An arginine on a loop, flanked by a proline and a glycine, marks this binding site on a DUF488 domain-containing protein from Microbacteriaceae. The site also includes a leucine, two tryptophans and several more basic residues.

The target sequence is: MGTIHFSTSGAGRVPADDTGTRRLATQRREELTGIMQLHVKHVYDEATDADGFRVLVDRLWPRGLSKERARVDLWAKEVAPSAELRRAVHHEGMSWPDFSARYRDELAADGGVARVRDEIAGHAVVTLLFASHDEEHNGAVVLQELLGASE

The starting design, a 67-residue helical minibinder, is: PFELNFELADNYGWRYLLESVFEAFREDFGDQLTLDTVREFLRQMYGDNDFMEDAFRRVERFLRRQQ

Predicted complex (target, then binder):
């Protein structure tokens, strides 16, 4: 069973993670987090249960979208591309490799990837959401690569 | 420092955008709130396009309702 029933009671169940049931549940959790499925999806695309844990990677909330329709579980605005980086993109027509490199540097400087990892830990499916017009090249794609690389 | 009443947003779908706009605006522009600085902020966030212009009109309308 992938879930220890919420109660720690039950004859023979111990809150510590030493029983066979605890180990099986722990092993399933580790397998799920070790094989976490990371998806990227436009925030305006219809939310479905298959999306799992939904993380918005944008500094601004998507215009005209209610929280009910967005079904965002985590609004990770602190790891979205900085205003400085967004300005450079708009002024310079920045290439994807340049954007990706600069965004990775921003995330490394403030520890954002580690914080997102902590927030998504334990979810078998995580979907990173973006609102950018460029669906192939955006911050969620970079974050997907970073989160997937160190499992 | 400026204070804004977000209950004056056009609707709830826009309220969260407006809250995030001014939170981010304060981080970038401090207390220098004018229509010109707001437009520049939105241009930096969205680029210079119809999407940005629509956002600006909604923010402008919201600001006028503050009194």
């Amino acid at each position: 069973m992938g879930t220890i029933h919420f109660s720690t009671s039950g004859a023979g169940r111990v809150p510590a993670d030493d029983t066979g049931t605890r180990r099986l549940a722990t092993q399933r959790r580790e397998e799920l987090t070790g094989i976490m499925q990371l998806h990227v999806k436009h925030v305006y695309d219809e939310a479905t249960d298959a999306d799992g844990f939904r993380v918005l990677v944008d500094r601004l909330w998507p215009r005209g979208l209610s929280k009910e329709r967005a079904r965002v579980d985590l609004w990770a605005k602190e790891v979205a591309p900085s205003a400085e980086l967004r300005r450079a993109v708009h002024h310079e027509g920045m290439s994807w490799p340049d954007f990706s490199a600069r965004y990775r540097d921003e995330l490394a400087a403030d520890g954002g990837v580690a914080r997102v990892r902590d927030e998504i830990a334990g979810h078998a499916v995580v979907t990173l959401l973006f609102a950018s017009h460029d669906e192939e090249h955006n911050g969620a794609v970079v974050l997907q690569e970073l989160l997937g690389a160190s499992e | 420092p400026f204070e804004l009443n977000f209950e004056l947003a056009d609707n709830y779908g826009w309220r969260y955008l407006l809250e995030s706009v001014f939170e981010a605006f304060r981080e970038d522009f401090g207390d220098q709130l004018t229509l010109d600085t707001v437009r520049e902020f939105l241009r930096q966030m969205y680029g210079d396009n119809d999407f940005m212009e629509d956002a600006f009109r909604r923010v402008e309308r919201f600001l006028r309702r503050q009194q």

All structures and effects described here are computed predictions of the binding interface, not measurements. Each mutant of the binder is compared with the reference, the best design up to that point.

## Position 54

What does Asp54Leu do in the binder's third helix? It makes predicted binding much weaker. The aspartate forms a salt bridge with target Arg63, which leucine cannot do. Losing that charge pair is the likely cause, although the mutant cannot be placed reliably on the target.

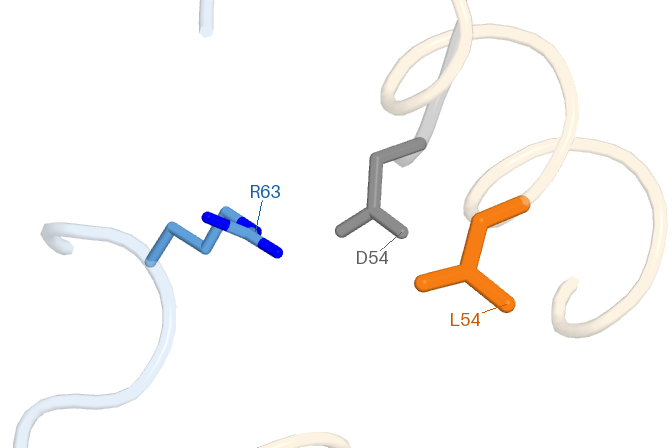
Asp54Leu beside target Arg63, with the old side chain gray, the new one orange and the target blue. Only one of the repeated predictions is pictured each time, with dashes for its possible hydrogen bonds; the description keeps to bonds found in a majority of the models.

## Positions 17 and 41

How does Leu17Gly/Phe41Glu fare? Predicted binding is far weaker. In the reference, binder Leu17 rests against target Arg63, while binder Phe41 grazes target Arg59 and Leu60. The mutant's placement is uncertain. Glycine may loosen the first helix and glutamate may disturb packing around the second, but their effects cannot be separated.

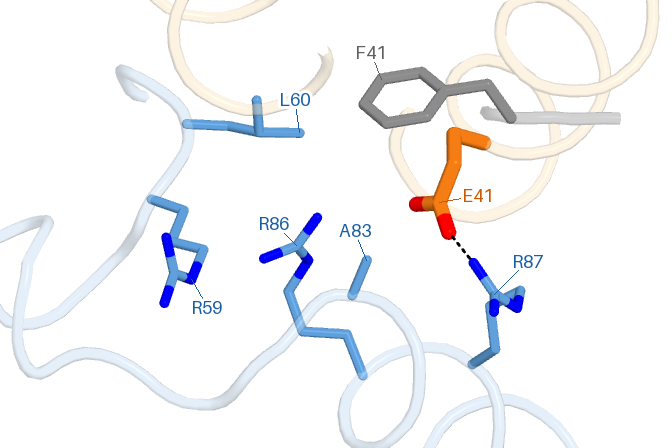
Phe41Glu with target Arg59, Leu60, Ala83, Arg86 and Arg87.

## Position 17

What about Leu17Ile alone? This mutant is predicted to bind much more weakly, and no dependable bound arrangement emerges. Isoleucine is as hydrophobic as leucine but branches closer to the backbone, so shape probably matters beside target Arg63.

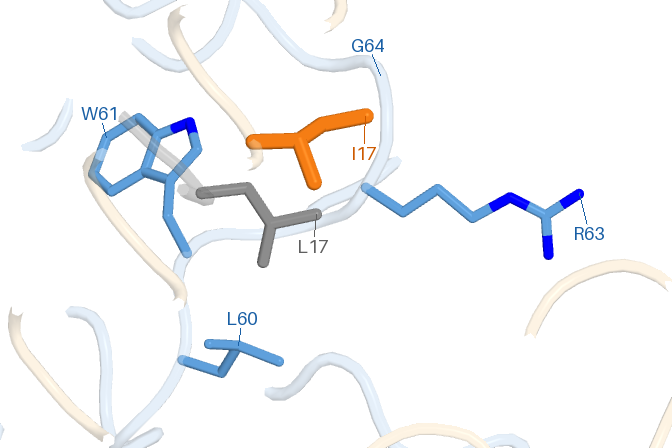
Leu17Ile with target Leu60, Trp61, Arg63 and Gly64.

## Position 44

What follows from Gln44Ile in the second helix? Predicted binding is stronger, and this mutant becomes the reference. Isoleucine gives up glutamine's hydrogen bond to target Arg87 but still lies against it, keeps the backbone hydrogen bond to target His90 and adds contact with target Ala83. Binder Phe41 also settles against target Leu60. Better nonpolar packing plausibly outweighs the lost polar contact.

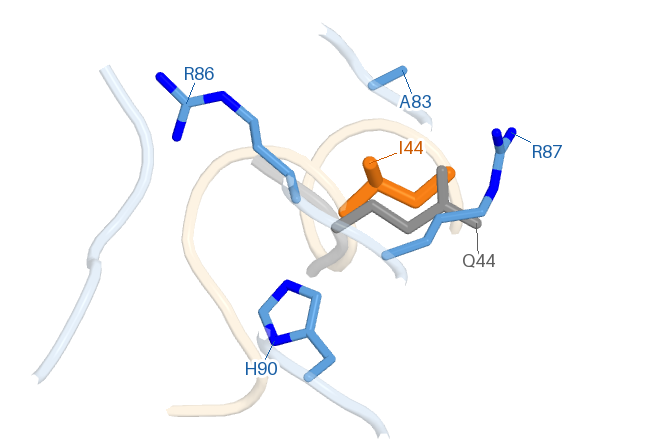
Gln44Ile with target Ala83, Arg86, Arg87 and His90.

## Position 12

How does Tyr12Asp in the first helix compare? It strengthens predicted binding and is carried forward. Neither residue touches the target consistently. Elsewhere, binder Glu23 gains a salt bridge to target Arg59 while binder Asp28 loses one, so the contacts offer no clear explanation. Extra negative charge may suit this basic site.

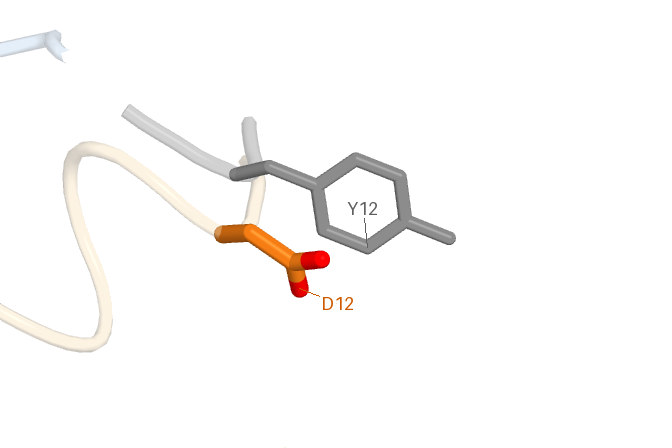
Tyr12Asp, with no target residue near enough to draw.

## Positions 14 and 45

What happens with Trp14Tyr/Met45Tyr? Weaker binding is predicted. Binder position 14 keeps its contacts with target Arg63 and Gly64. Binder Tyr45 adds hydrogen bonds to target Asp58 and the Leu60 backbone, but loses methionine's packing against target Arg59. A rigid ring may fit less well than a flexible chain, though either change could be responsible.

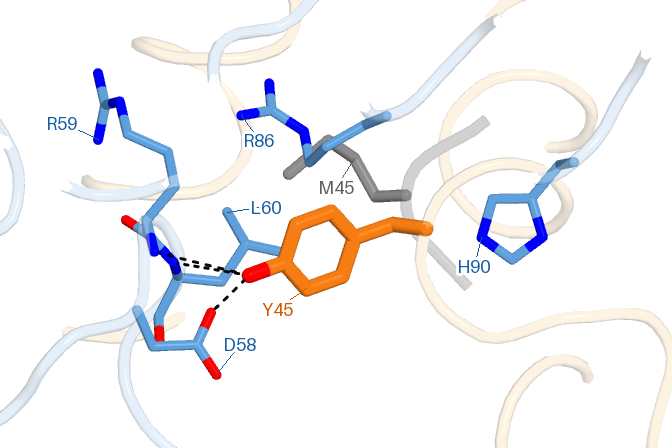
Met45Tyr with target Asp58, Arg59, Leu60, Arg86 and His90.

## Position 28

What is the effect of Asp28Glu in the first helix? Predicted binding becomes much weaker. The aspartate only brushes target Ala83, and the longer glutamate finds no lasting partner. These contacts do not explain so large a loss.

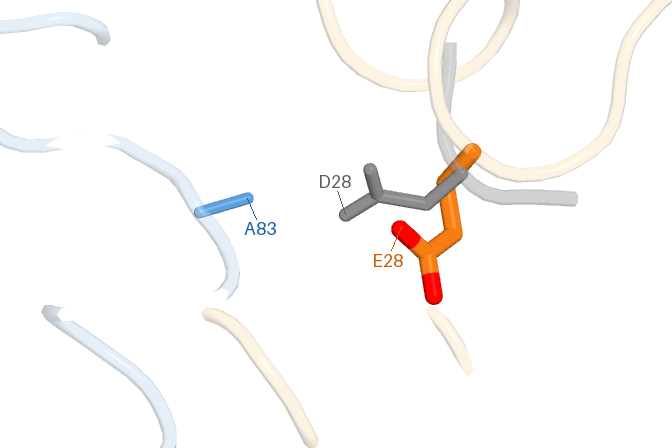
Asp28Glu with target Ala83.

## Position 16

Where does Tyr16Glu, also in the first helix, lead? Predicted binding is about the same, so the reference stays. Like tyrosine, glutamate lies against target Trp61 and Lys67, and it adds a salt bridge to the lysine. That pairing may merely offset the loss of the ring.

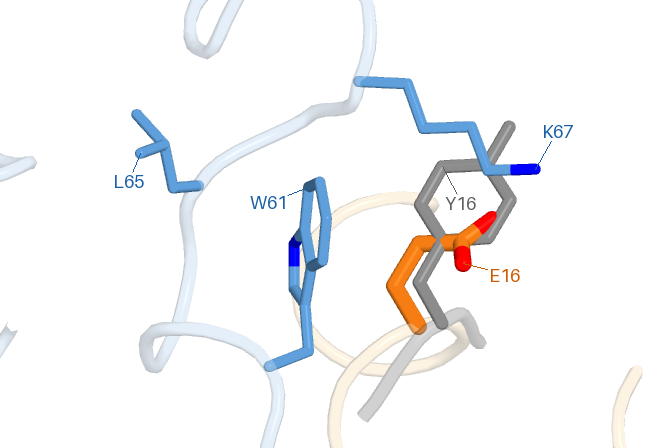
Tyr16Glu with target Trp61, Leu65 and Lys67.

## Positions 27 and 29

How does the binder respond to Glu27Ile/Phe29Tyr? Its predicted binding is far weaker. Isoleucine removes binder Glu27's salt bridge to target Arg59, and binder Glu23 and Ala24 also lose interactions with that arginine. Binder position 29 hardly reaches the target in either form. The loss around target Arg59 is a likely cause, though the changes are not tested separately.

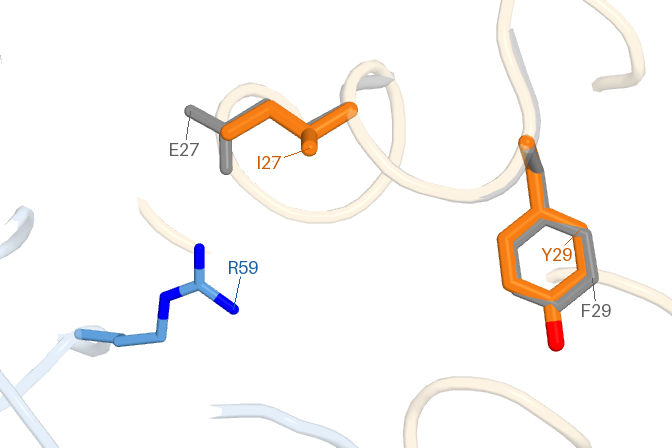
Glu27Ile/Phe29Tyr near target Arg59, with the old binder laid onto the new pose.

## Positions 14 and 20

What comes of Trp14Gln/Ser20Leu? The prediction is much weaker binding, with no trustworthy placement. In the reference, binder Ser20 fits against target Leu60 and Trp75 and hydrogen-bonds to the target's Trp61 backbone. Leucine lacks the hydroxyl and may crowd this spot. Removing the binder's tryptophan from beside target Arg63 and Gly64 could also contribute.

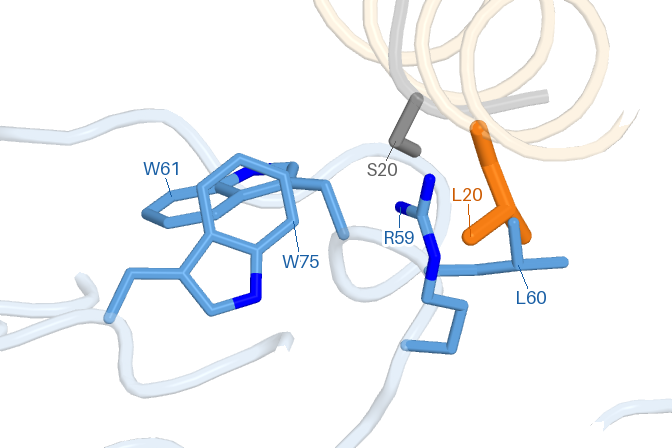
Ser20Leu with target Arg59, Leu60, Trp61 and Trp75, with the mutant laid onto the earlier pose.

## Positions 23 and 43

And Glu23Tyr/Arg43Leu? Predicted binding weakens sharply. Binder Glu23 forms salt bridges with target Arg59 and Lys77, whereas tyrosine holds no stable contact. Binder position 43 just skims target His90 before and after, which points to the lost acid without proving it responsible.

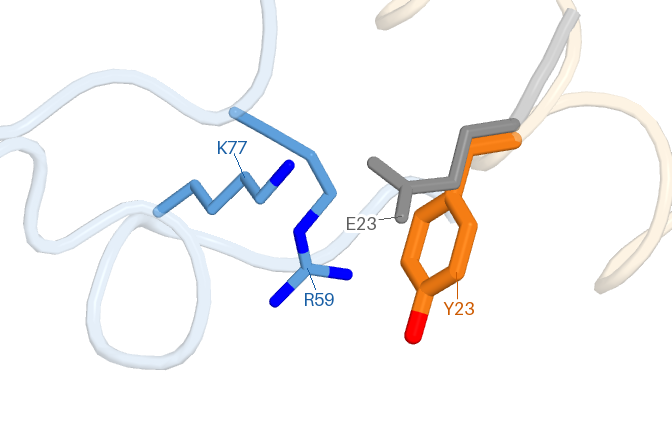
Glu23Tyr with target Arg59 and Lys77.

## Positions 16 and 51

What does Tyr16Phe/Phe51Asp bring? Stronger predicted binding makes it the new reference. Binder Phe16 preserves the contacts with target Trp61 and Lys67. In the third helix, binder Phe51 simply leans on target Arg63, while aspartate adds a salt bridge to it and a hydrogen bond to target His133. This polar match may explain the gain, though neither change is isolated.

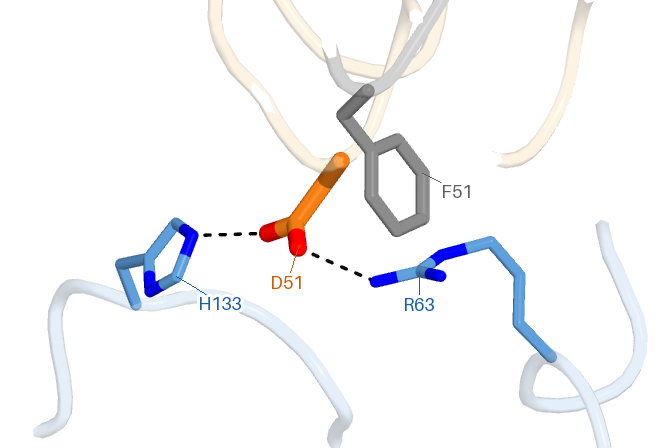
Phe51Asp with target Arg63 and His133.

## Positions 14 and 28

How does Trp14Glu/Asp28Glu turn out? Predicted binding is stronger, and both changes are kept. Local contacts do not explain this: binder position 14 lets go of target Arg63 and Gly64, and position 28 trades the salt bridges it now has with target Arg86 and Arg87 for contact with Ala83.

The whole binder shifts, however. Its Asp12 hydrogen-bonds to the target's Lys67 backbone, and its Phe16 reaches target Trp75. Since Asp28Glu alone is strongly unfavorable in an earlier reference, its effect may depend on the surrounding sequence.

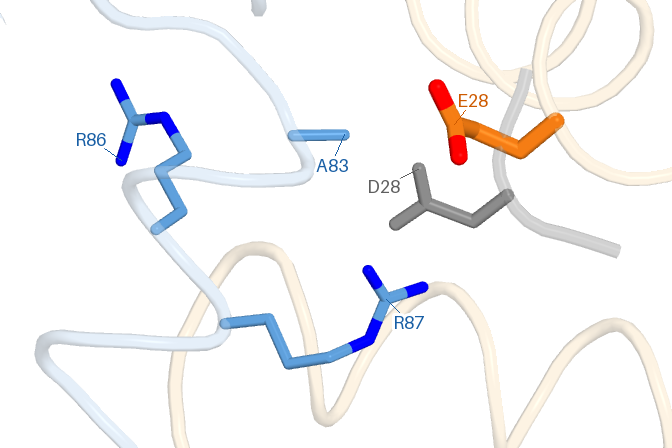
Asp28Glu with target Ala83, Arg86 and Arg87.

## Position 16 again

What does Phe16Thr do? Predicted binding is essentially unchanged, and the reference keeps phenylalanine. The smaller threonine touches the same target residues, Trp61, Lys67 and Trp75, suggesting that a ring is optional here.

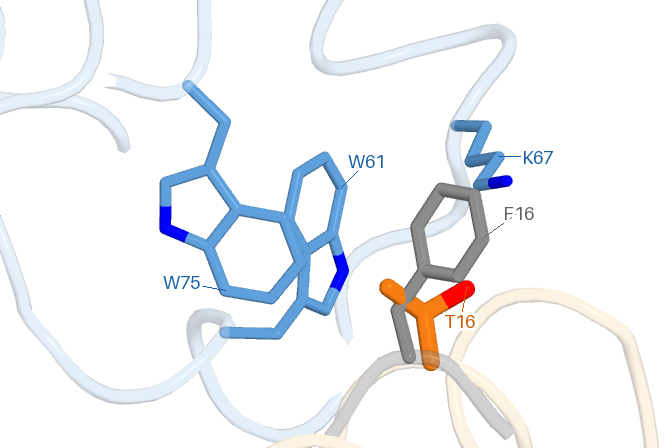
Phe16Thr with target Trp61, Lys67 and Trp75.

## Positions 45 and 51

What results from Met45Arg/Asp51Glu? Binding is predicted to be far weaker, and the bound arrangement is unreliable. Binder Met45 nestles among target Arg59, Leu60, Ala83 and Arg86, where another arginine would probably be repelled. Glutamate keeps binder Asp51's charge but may be too long for target Arg63 and His133. Either change could account for the loss.

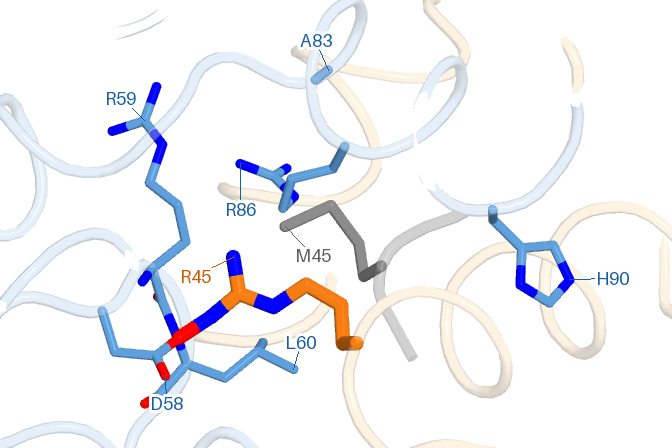
Met45Arg with target Asp58, Arg59, Leu60, Ala83, Arg86 and His90.

## Positions 12 and 17

How does Asp12Trp/Leu17Tyr compare? It gives weaker predicted binding. Binder position 12 loses its hydrogen bond to the target's Lys67 backbone. Binder Tyr17 still meets target Trp61 and Arg63, but binder Asp54 no longer packs against that arginine. The missing bond, the bulkier ring or both may be the cause.

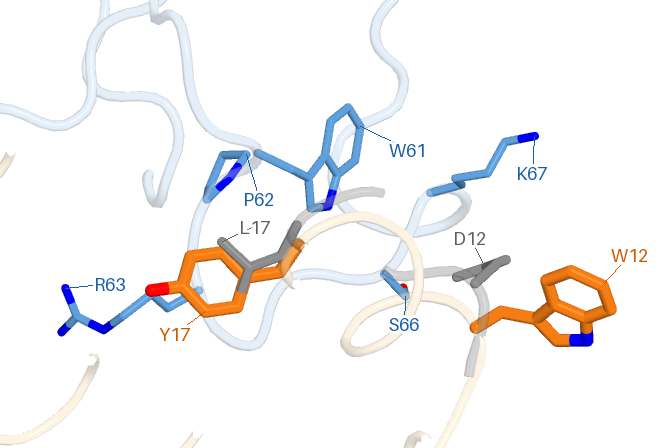
Asp12Trp/Leu17Tyr with target Trp61, Pro62, Arg63, Ser66 and Lys67.

## What the predictions favor

The best design carries Tyr12Asp/Trp14Glu/Tyr16Phe/Asp28Glu/Gln44Ile/Phe51Asp. Its interface is confidently modelled, and its predicted binding is much stronger than the starting design's.

Its sequence is: PFELNFELADNDGERFLLESVFEAFREEFGDQLTLDTVREFLRIMYGDNDDMEDAFRRVERFLRRQQ

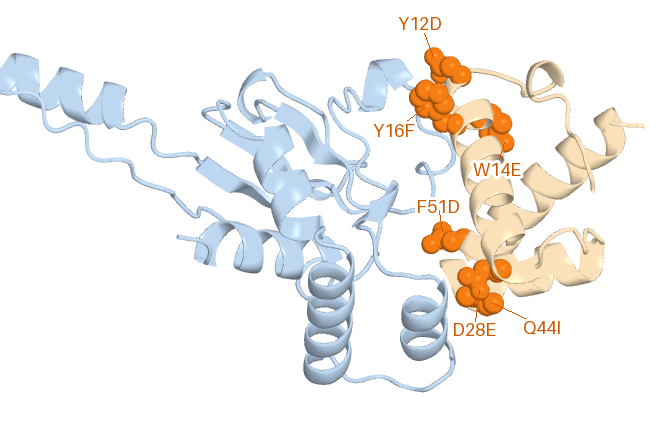
The final complex, with the target pale blue, the binder pale orange and side chains that differ from the start as orange spheres.

The predictions favor a binder that surrounds a snug nonpolar center with well-placed acids. Binder Asp51 and Asp54 pair with target Arg63, binder Glu23 and Glu27 pair with target Arg59, and Glu23 also reaches target Lys77. Aspartate is also preferred to tyrosine at binder position 12.

In the center, the favored binder residues are Leu17 against target Trp61 and Arg63, a small hydrogen-bonding Ser20 by the target's Trp61 backbone, Ile44 against target Ala83 and Arg87, and a flexible, uncharged Met45 against target Leu60. Binder position 16 accepts varied side chains, while the glutamates at 14 and 28 are supported only as a pair.

The predictions argue against removing the paired acids or reshaping binder Leu17, even to isoleucine. Less directly, since the evidence comes from double changes, they discourage bulk at binder position 20 and a ring or positive charge at position 45.